# Side-chain recognition between a minibinder and the amidase AmpD

The target is the 1,6-anhydro-N-acetylmuramyl-L-alanine amidase AmpD from Gammaproteobacteria.

Target sequence: MRISDYFFVDAKKILSPNFSDREKNVDLIVLHSISLPEGEYDNDNVEDLFMNKLNFDLHSSFQDLRNVKVSAHLYIKRDGTIIQFVPFNKCAWHAGESIFKGRKNCNEFSIGIEIQGKVDEEYTREQYENLKKIVDALKKFFQLNDVVAHSEISPERKKDPGPLFDWSKLDEN

Starting minibinder, 68 residues: QSPIVRALKARKRALRAEKRELLAQLRAVEASPGRDSPAGKQRIRELKERMWAVMELERATRRQIRAQ

In silico complex, binder last:
């Protein structure tokens, strides 16, 4: 996977307004899981959320999102399609209240990757294949080693990507 | 690598194997005719609870490896 101007060249680009300037070096990748509604995949609701275009009346579970401004750098759909919303030199708004190795506000030094799914369902082969390529490219580009679950940086608040995420798909050893 | 890291990596592999076994058991119960019985529902709940517990142990083990 090649990076040019802080974008993956081969990713579909949908530029989110939900970002801020970055003042810290990137040294962390955070993995998330998302689907809207939960477990429903054949729609654009996640894209619409990150673009401030979600129609909250489409499902009762969307009411808690009504005044939320969030994004991720990358989104990997069930078929492996890669969408990039935020250039890697900007902060996406993905981590929420968070801490990693004593450092708060993990958005400031991390890349957020959303994996379309839910915590009690397996992720797809296509998702793992593209996630591996993405993680390896980002590790090289940023010279970083740490890849963590959202639940690791927000352990009381978040459970994703959940117990069915297979960490061995990211291992070289 | 250190004996501590080797032991932690072995623990990580064992936890991953336990997760795979728990998932296989969960899918077997979910596919069974008794899945909606009180016993089937209880077994599904117990398997899911154990999978969440193993995930927490895996997370802790991965954190310990990073600290080495």
């Amino acid at each position: 996977m090649r990076i040019s101007d802080y974008f993956f060249v081969d990713a579909k680009k949908i530029l989110s307004p939900n970002f801020s300037d970055r003042e810290k070096n990137v040294d962390l990748i955070v993995l998330h899981s998302i689907s809207l509604p939960e477990g429903e995949y054949d729609n654009d609701n996640v894209e619409d959320l990150f673009m401030n275009k979600l129609n909250f009346d489409l499902h009762s579970s969307f009411q808690d999102l009504r005044n939320v401004k969030v994004s991720a750098h990358l989104y990997i759909k069930r078929d492996g399609t890669i969408i990039q919303f935020v250039p890697f030199n900007k902060c996406a708004w993905h981590a929420g209240e968070s801490i990693f190795k004593g450092r708060k506000n993990c958005n400031e030094f991390s890349i957020g990757i959303e994996i379309q799914g839910k915590v009690d369902e397996e992720y797809t082969r296509e998702q793992y294949e593209n996630l591996k390529k993405i993680v390896d490219a980002l590790k090289k580009f940023f010279q970083l080693n740490d890849v963590v679950a959202h639940s690791e940086i927000s352990p009381e608040r978040k459970k994703d990507p959940g117990p069915l995420f297979d960490w061995s798909k990211l291992d070289e050893n | 690598q250190s004996p501590i890291v080797r032991a932690l990596k072995a623990r990580k592999r064992a936890l991953r194997a336990e997760k795979r076994e728990l998932l296989a058991q969960l899918r077997a119960v979910e596919a069974s005719p008794g899945r909606d019985s009180p016993a089937g529902k209880q077994r599904i709940r117990e398997l899911k609870e154990r999978m969440w517990a193993v995930m927490e142990l895996e997370r802790a083990t991965r954190r310990q490896i990073r600290a080495q």

All structures and binding effects described here are computed predictions, not measurements.

## The site

Two binder helices face the target. Binder residues L23, M51, W52 and M55 rest on target loops carrying V119, E122, K159, G162, P163 and L164. Around this patch, binder K12 and R16 form salt bridges with target D171, R20 with D166, and R62 and R66 with E152.

Each step mutates the working design, the best variant so far, which is initially the starting sequence.

## Step 1: R27N

R27N, in the binder's first helix, is predicted to weaken binding. R27 only grazes target D120, E122 and L164, yet the asparagine variant has no reliable pose. A long, positive side chain may suit these acidic neighbours, and R27 stays.

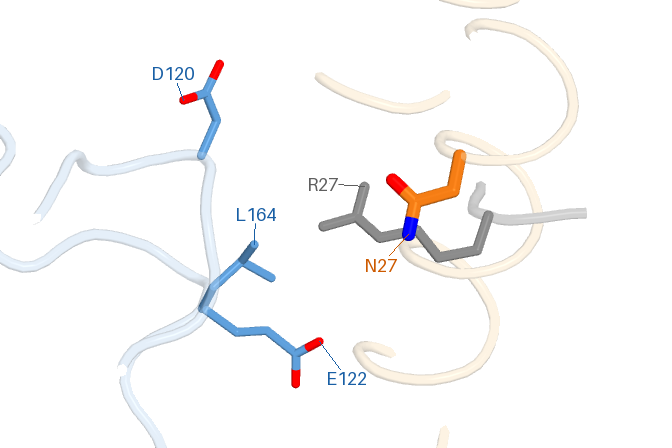
R27N near target D120, E122 and L164, with the old side chain gray, the new one orange and target residues blue. In every panel, a dashed line is a polar contact in that particular model; the text goes by what most predictions agree on, which may be fewer bonds.

## Step 2: E58Y

Taken on its own, E58Y appears to disfavor modelled binding. E58, on the binder's second helix, just brushes target W167. The variant cannot be placed with confidence, so contacts do not explain the loss. The mutation is dropped.

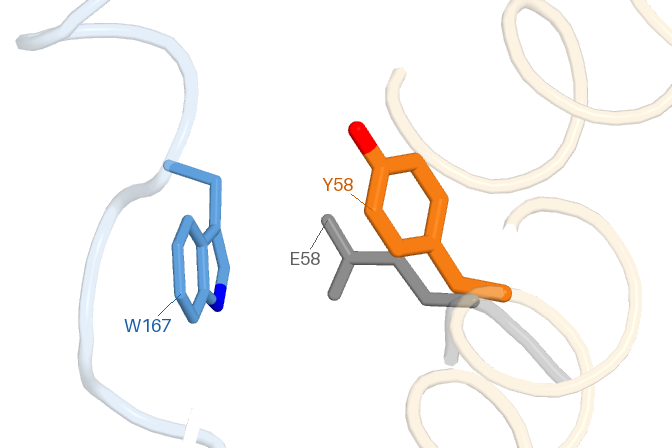
E58Y beside target W167.

## Step 3: R27E

For the R27E variant, predicted binding deteriorates sharply. No dependable pose emerges, but glutamate would bring negative charge toward target D120 and E122. Electrostatics plausibly accounts for both substitutions here, since removing the positive charge hurts and reversing it hurts more. R27 is retained.

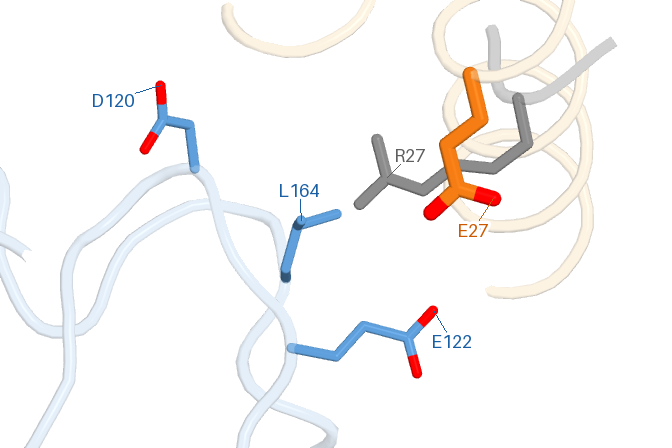
R27E near target D120, E122 and L164.

## Step 4: K19I

K19I, within the binding region, strongly disfavors computed binding. Binder K19 donates a hydrogen bond to the backbone of target F165. Isoleucine has no side-chain donor, which may be why the variant's placement is uncertain. The working design is unchanged.

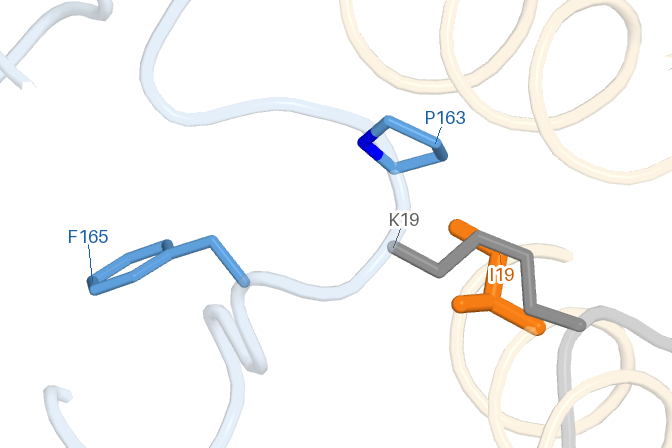
K19I beside target P163 and F165.

## Step 5: W52R

W52R, in the second helix, is predicted to weaken binding greatly. The tryptophan lies against target V119, K159 and P163, whereas the variant finds no convincing pose. Arginine probably cannot replace the broad ring surface, and its charge may repel K159. W52 stays.

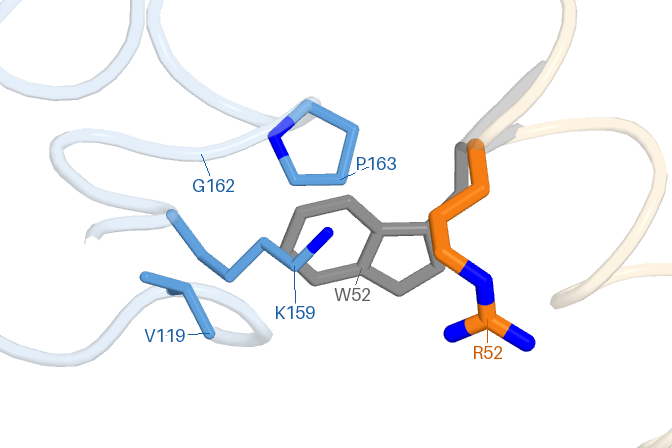
W52R laid onto the earlier pose, with target V119, K159, G162 and P163.

## Step 6: R66K

Taken on its own, R66K appears to disfavor modelled binding heavily. Binder R66 forms a salt bridge with target E152. Lysine keeps the charge but yields no trustworthy pose, suggesting that side-chain shape, perhaps arginine's flat end group, matters here. The mutation is discarded.

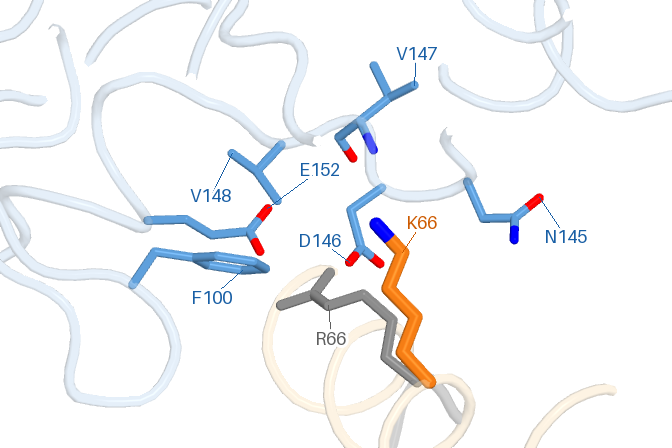
R66K laid onto the earlier pose, with target residues including F100, D146 and E152.

## Step 7: M51V

For the M51V variant, computed binding falls steeply. Binder M51 leans on target L164, and the variant's position is unresolved. Valine is shorter and, being β-branched, less suited to a helix, so it may lose both reach and local stability. M51 remains.

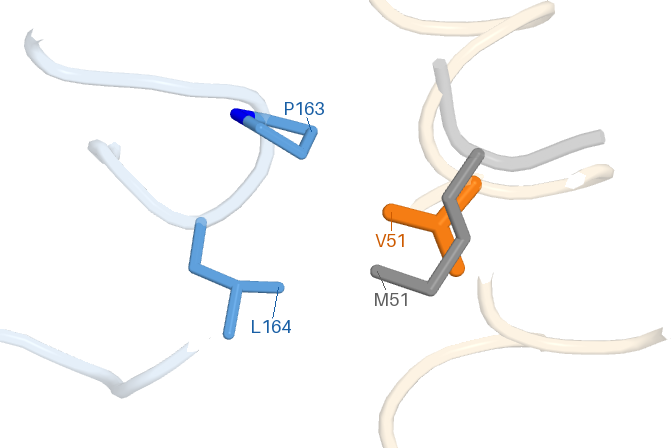
M51V beside target P163 and L164.

## Step 8: E58K

E58K, at the margin of the binding region, strongly disfavors predicted binding. Glutamate's faint contact with target W167 explains little, and the variant has no well-defined pose. Lysine might repel the binder's own nearby arginines. It is not adopted.

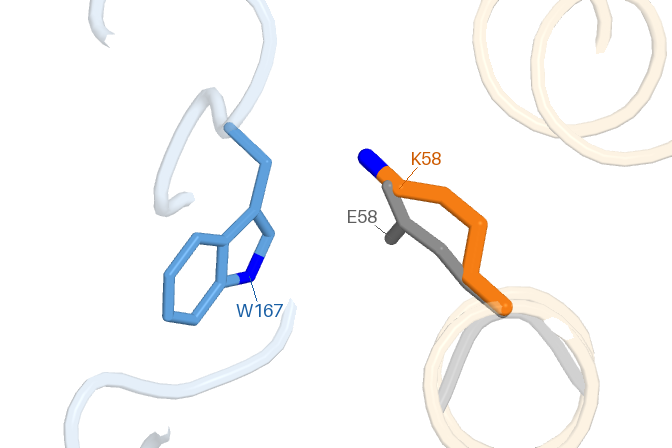
E58K laid onto the earlier pose, with target W167.

## Step 9: K48Y

K48Y, in the second helix, is expected to weaken binding considerably. Binder K48 only skims target D120, and the tyrosine variant cannot be positioned reliably. As at position 27, attraction to an acid may count for more than the light contact suggests. The starting sequence remains the working design.

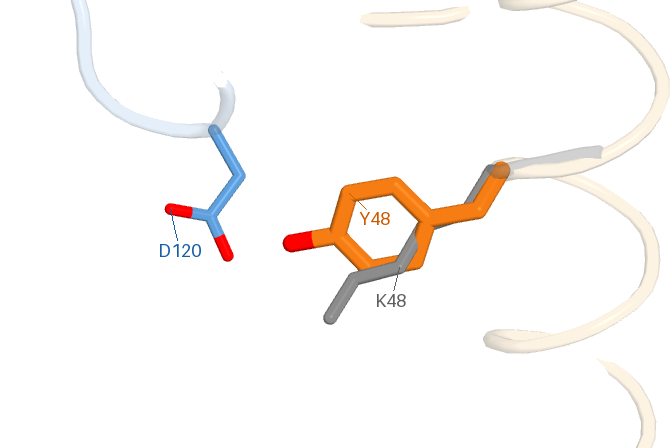
K48Y laid onto the earlier pose, with target D120.

## Step 10: R59I

Taken on its own, R59I appears to favor modelled binding strongly. Both side chains rest against target E152, while the salt bridge from binder R20 to target D166 disappears, so the contacts do not account for the gain. Compact isoleucine may cover the glutamate's aliphatic stem with less loss of flexibility. I59 enters the working design.

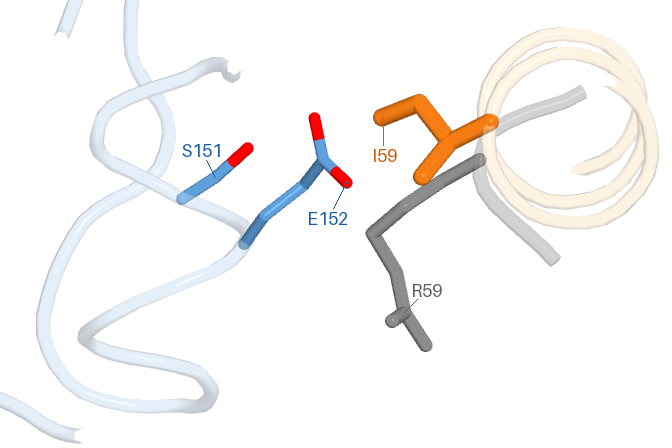
R59I beside target S151 and E152.

## Step 11: K19Q and R66Y

For the variant carrying K19Q and R66Y, predicted binding improves. In the working design, K19 touches target P163 and hydrogen-bonds to the backbones of P163 and F165. Q19 retains only the bond to P163. Binder R66 forms salt bridges with target D146 and E152, whereas Y66 lies against F100 and K101, whose ring and long aliphatic chain suit an aromatic partner.

The pose also shifts. Binder R16 moves from target S168 to W167 and N173, and binder L23 from target E122 and L164 to D166. Neither mutation can be credited separately, and both are carried forward.

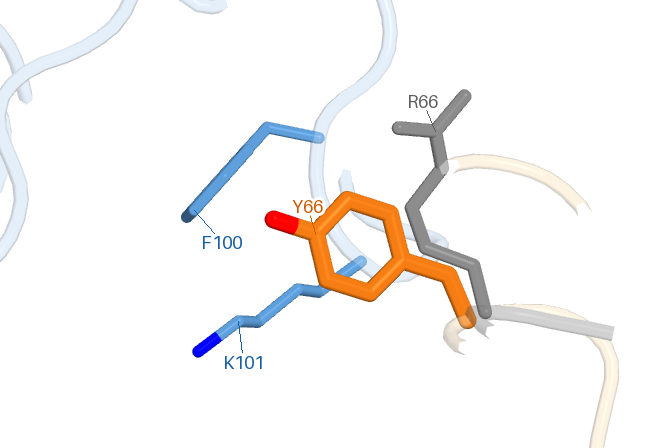
R66Y with target F100 and K101, the old binder laid onto the new pose.

## Step 12: Y66I

Y66I, within the binding region, disfavors computed binding. Isoleucine still meets target K101 but no longer F100, which suggests that the aromatic contact is useful. Hydrogen bonds from binder Q19 and R63 to the target backbone, at P163 and S154 respectively, also vanish. Y66 stays.

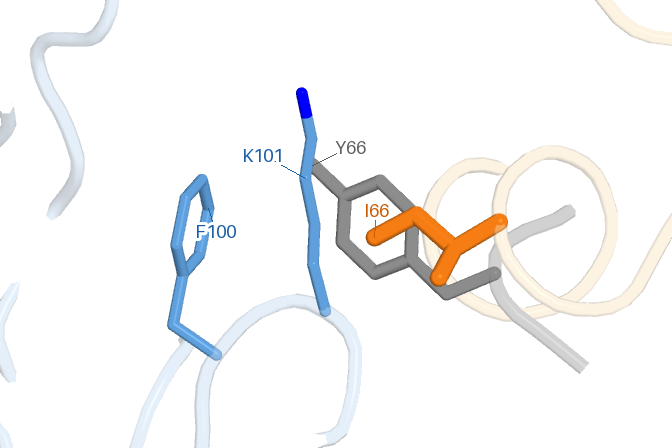
Y66I beside target F100 and K101.

## Step 13: M55F

M55F, in the second helix, is predicted to weaken binding. Phenylalanine keeps methionine's contacts with target G162 and P163 and adds K159, while binder L23 gains target E122 and binder R63 gains target P155. However, the same Q19 and R63 hydrogen bonds are lost as in step 12. The rigid ring may fit this loop less well than pliable methionine, despite touching more of it. M55 is retained.

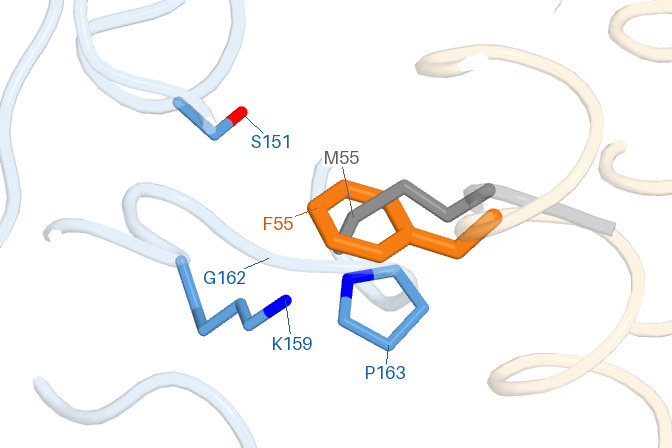
M55F among target S151, K159, G162 and P163.

## Step 14: R62K

Taken on its own, R62K appears to favor modelled binding. Lysine preserves arginine's packing and salt bridge with target E152. Elsewhere, binder R16 leaves target N173 and binder Q19 loses its bond to target P163, so that bond alone evidently does not decide an outcome. The contacts leave the gain unexplained. K62 joins the working design.

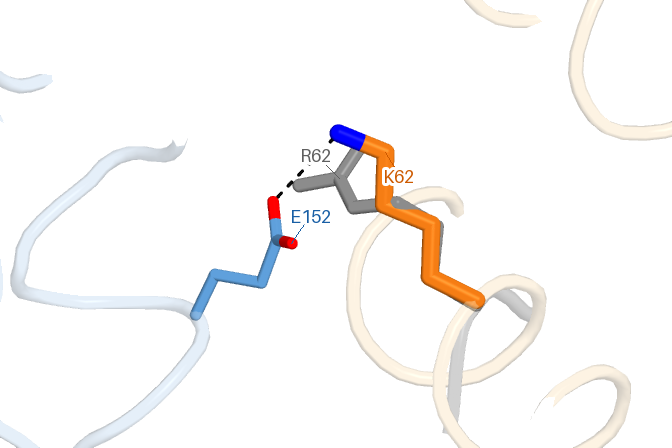
R62K beside target E152.

## Step 15: E58F

For the E58F variant, binding is expected to improve. Binder E58 has no persistent target contact at this stage, and F58 only grazes target E152. The benefit may be indirect: binder Q19 now bonds to the backbones of target P163 and F165, and binder L23 regains target E122, although binder R63 loses a hydrogen bond to the E152 backbone.

The similar tyrosine fares worse in step 2, but on a different sequence, so either its hydroxyl or the surrounding design could make the difference. F58 is kept.

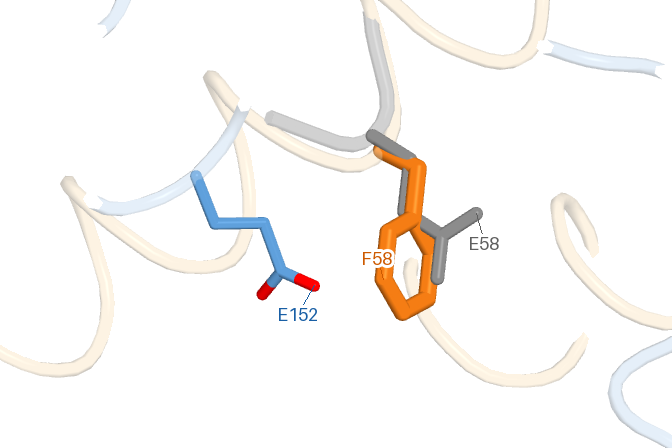
E58F beside target E152.

## The resulting design

The best design combines K19Q, E58F, R59I, R62K and R66Y. Its predicted binding is far better than that of the start, and its interface is modelled with confidence.

Final sequence: QSPIVRALKARKRALRAEQRELLAQLRAVEASPGRDSPAGKQRIRELKERMWAVMELFIATKRQIYAQ

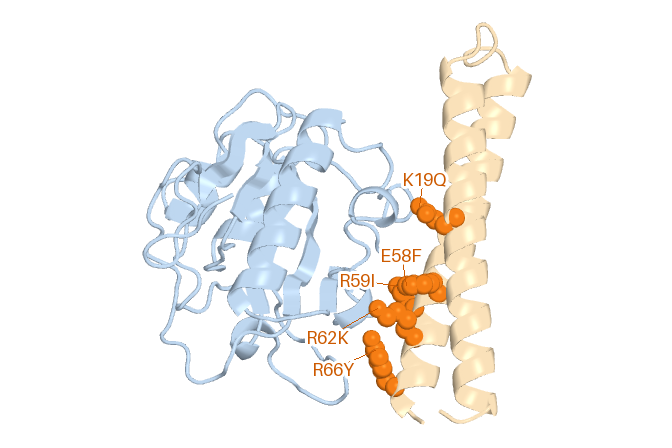
The final complex, with the target pale blue, the binder pale orange and side chains that differ from the start as orange spheres.

## What AmpD asks of a binder

The predictions favor a nonpolar centre over target G162, P163 and L164, with a broad aromatic at binder position 52 and flexible methionines at 51 and 55. Beside it, they favor positive side chains facing acids: in the final model, binder R27 pairs with target E122 and D166, and binder K48 with target D120. Binder position 19 appears to suit a hydrogen-bond donor that reaches the target backbone.

Near target E152, the preferred binder residues are compact, nonpolar I59 and positive K62, while aromatic Y66 covers target F100 and K101. Phenylalanine at binder position 58 helps in this setting, the only one in which it is tested.

The predictions argue against removing or reversing the charge at 27, removing it at 48, shortening 51, charging 52 or putting a bulky ring at 55. They also disfavor isoleucine at 19 or 66 and, at least on the starting sequence, lysine at 58 or 66 and tyrosine at 58.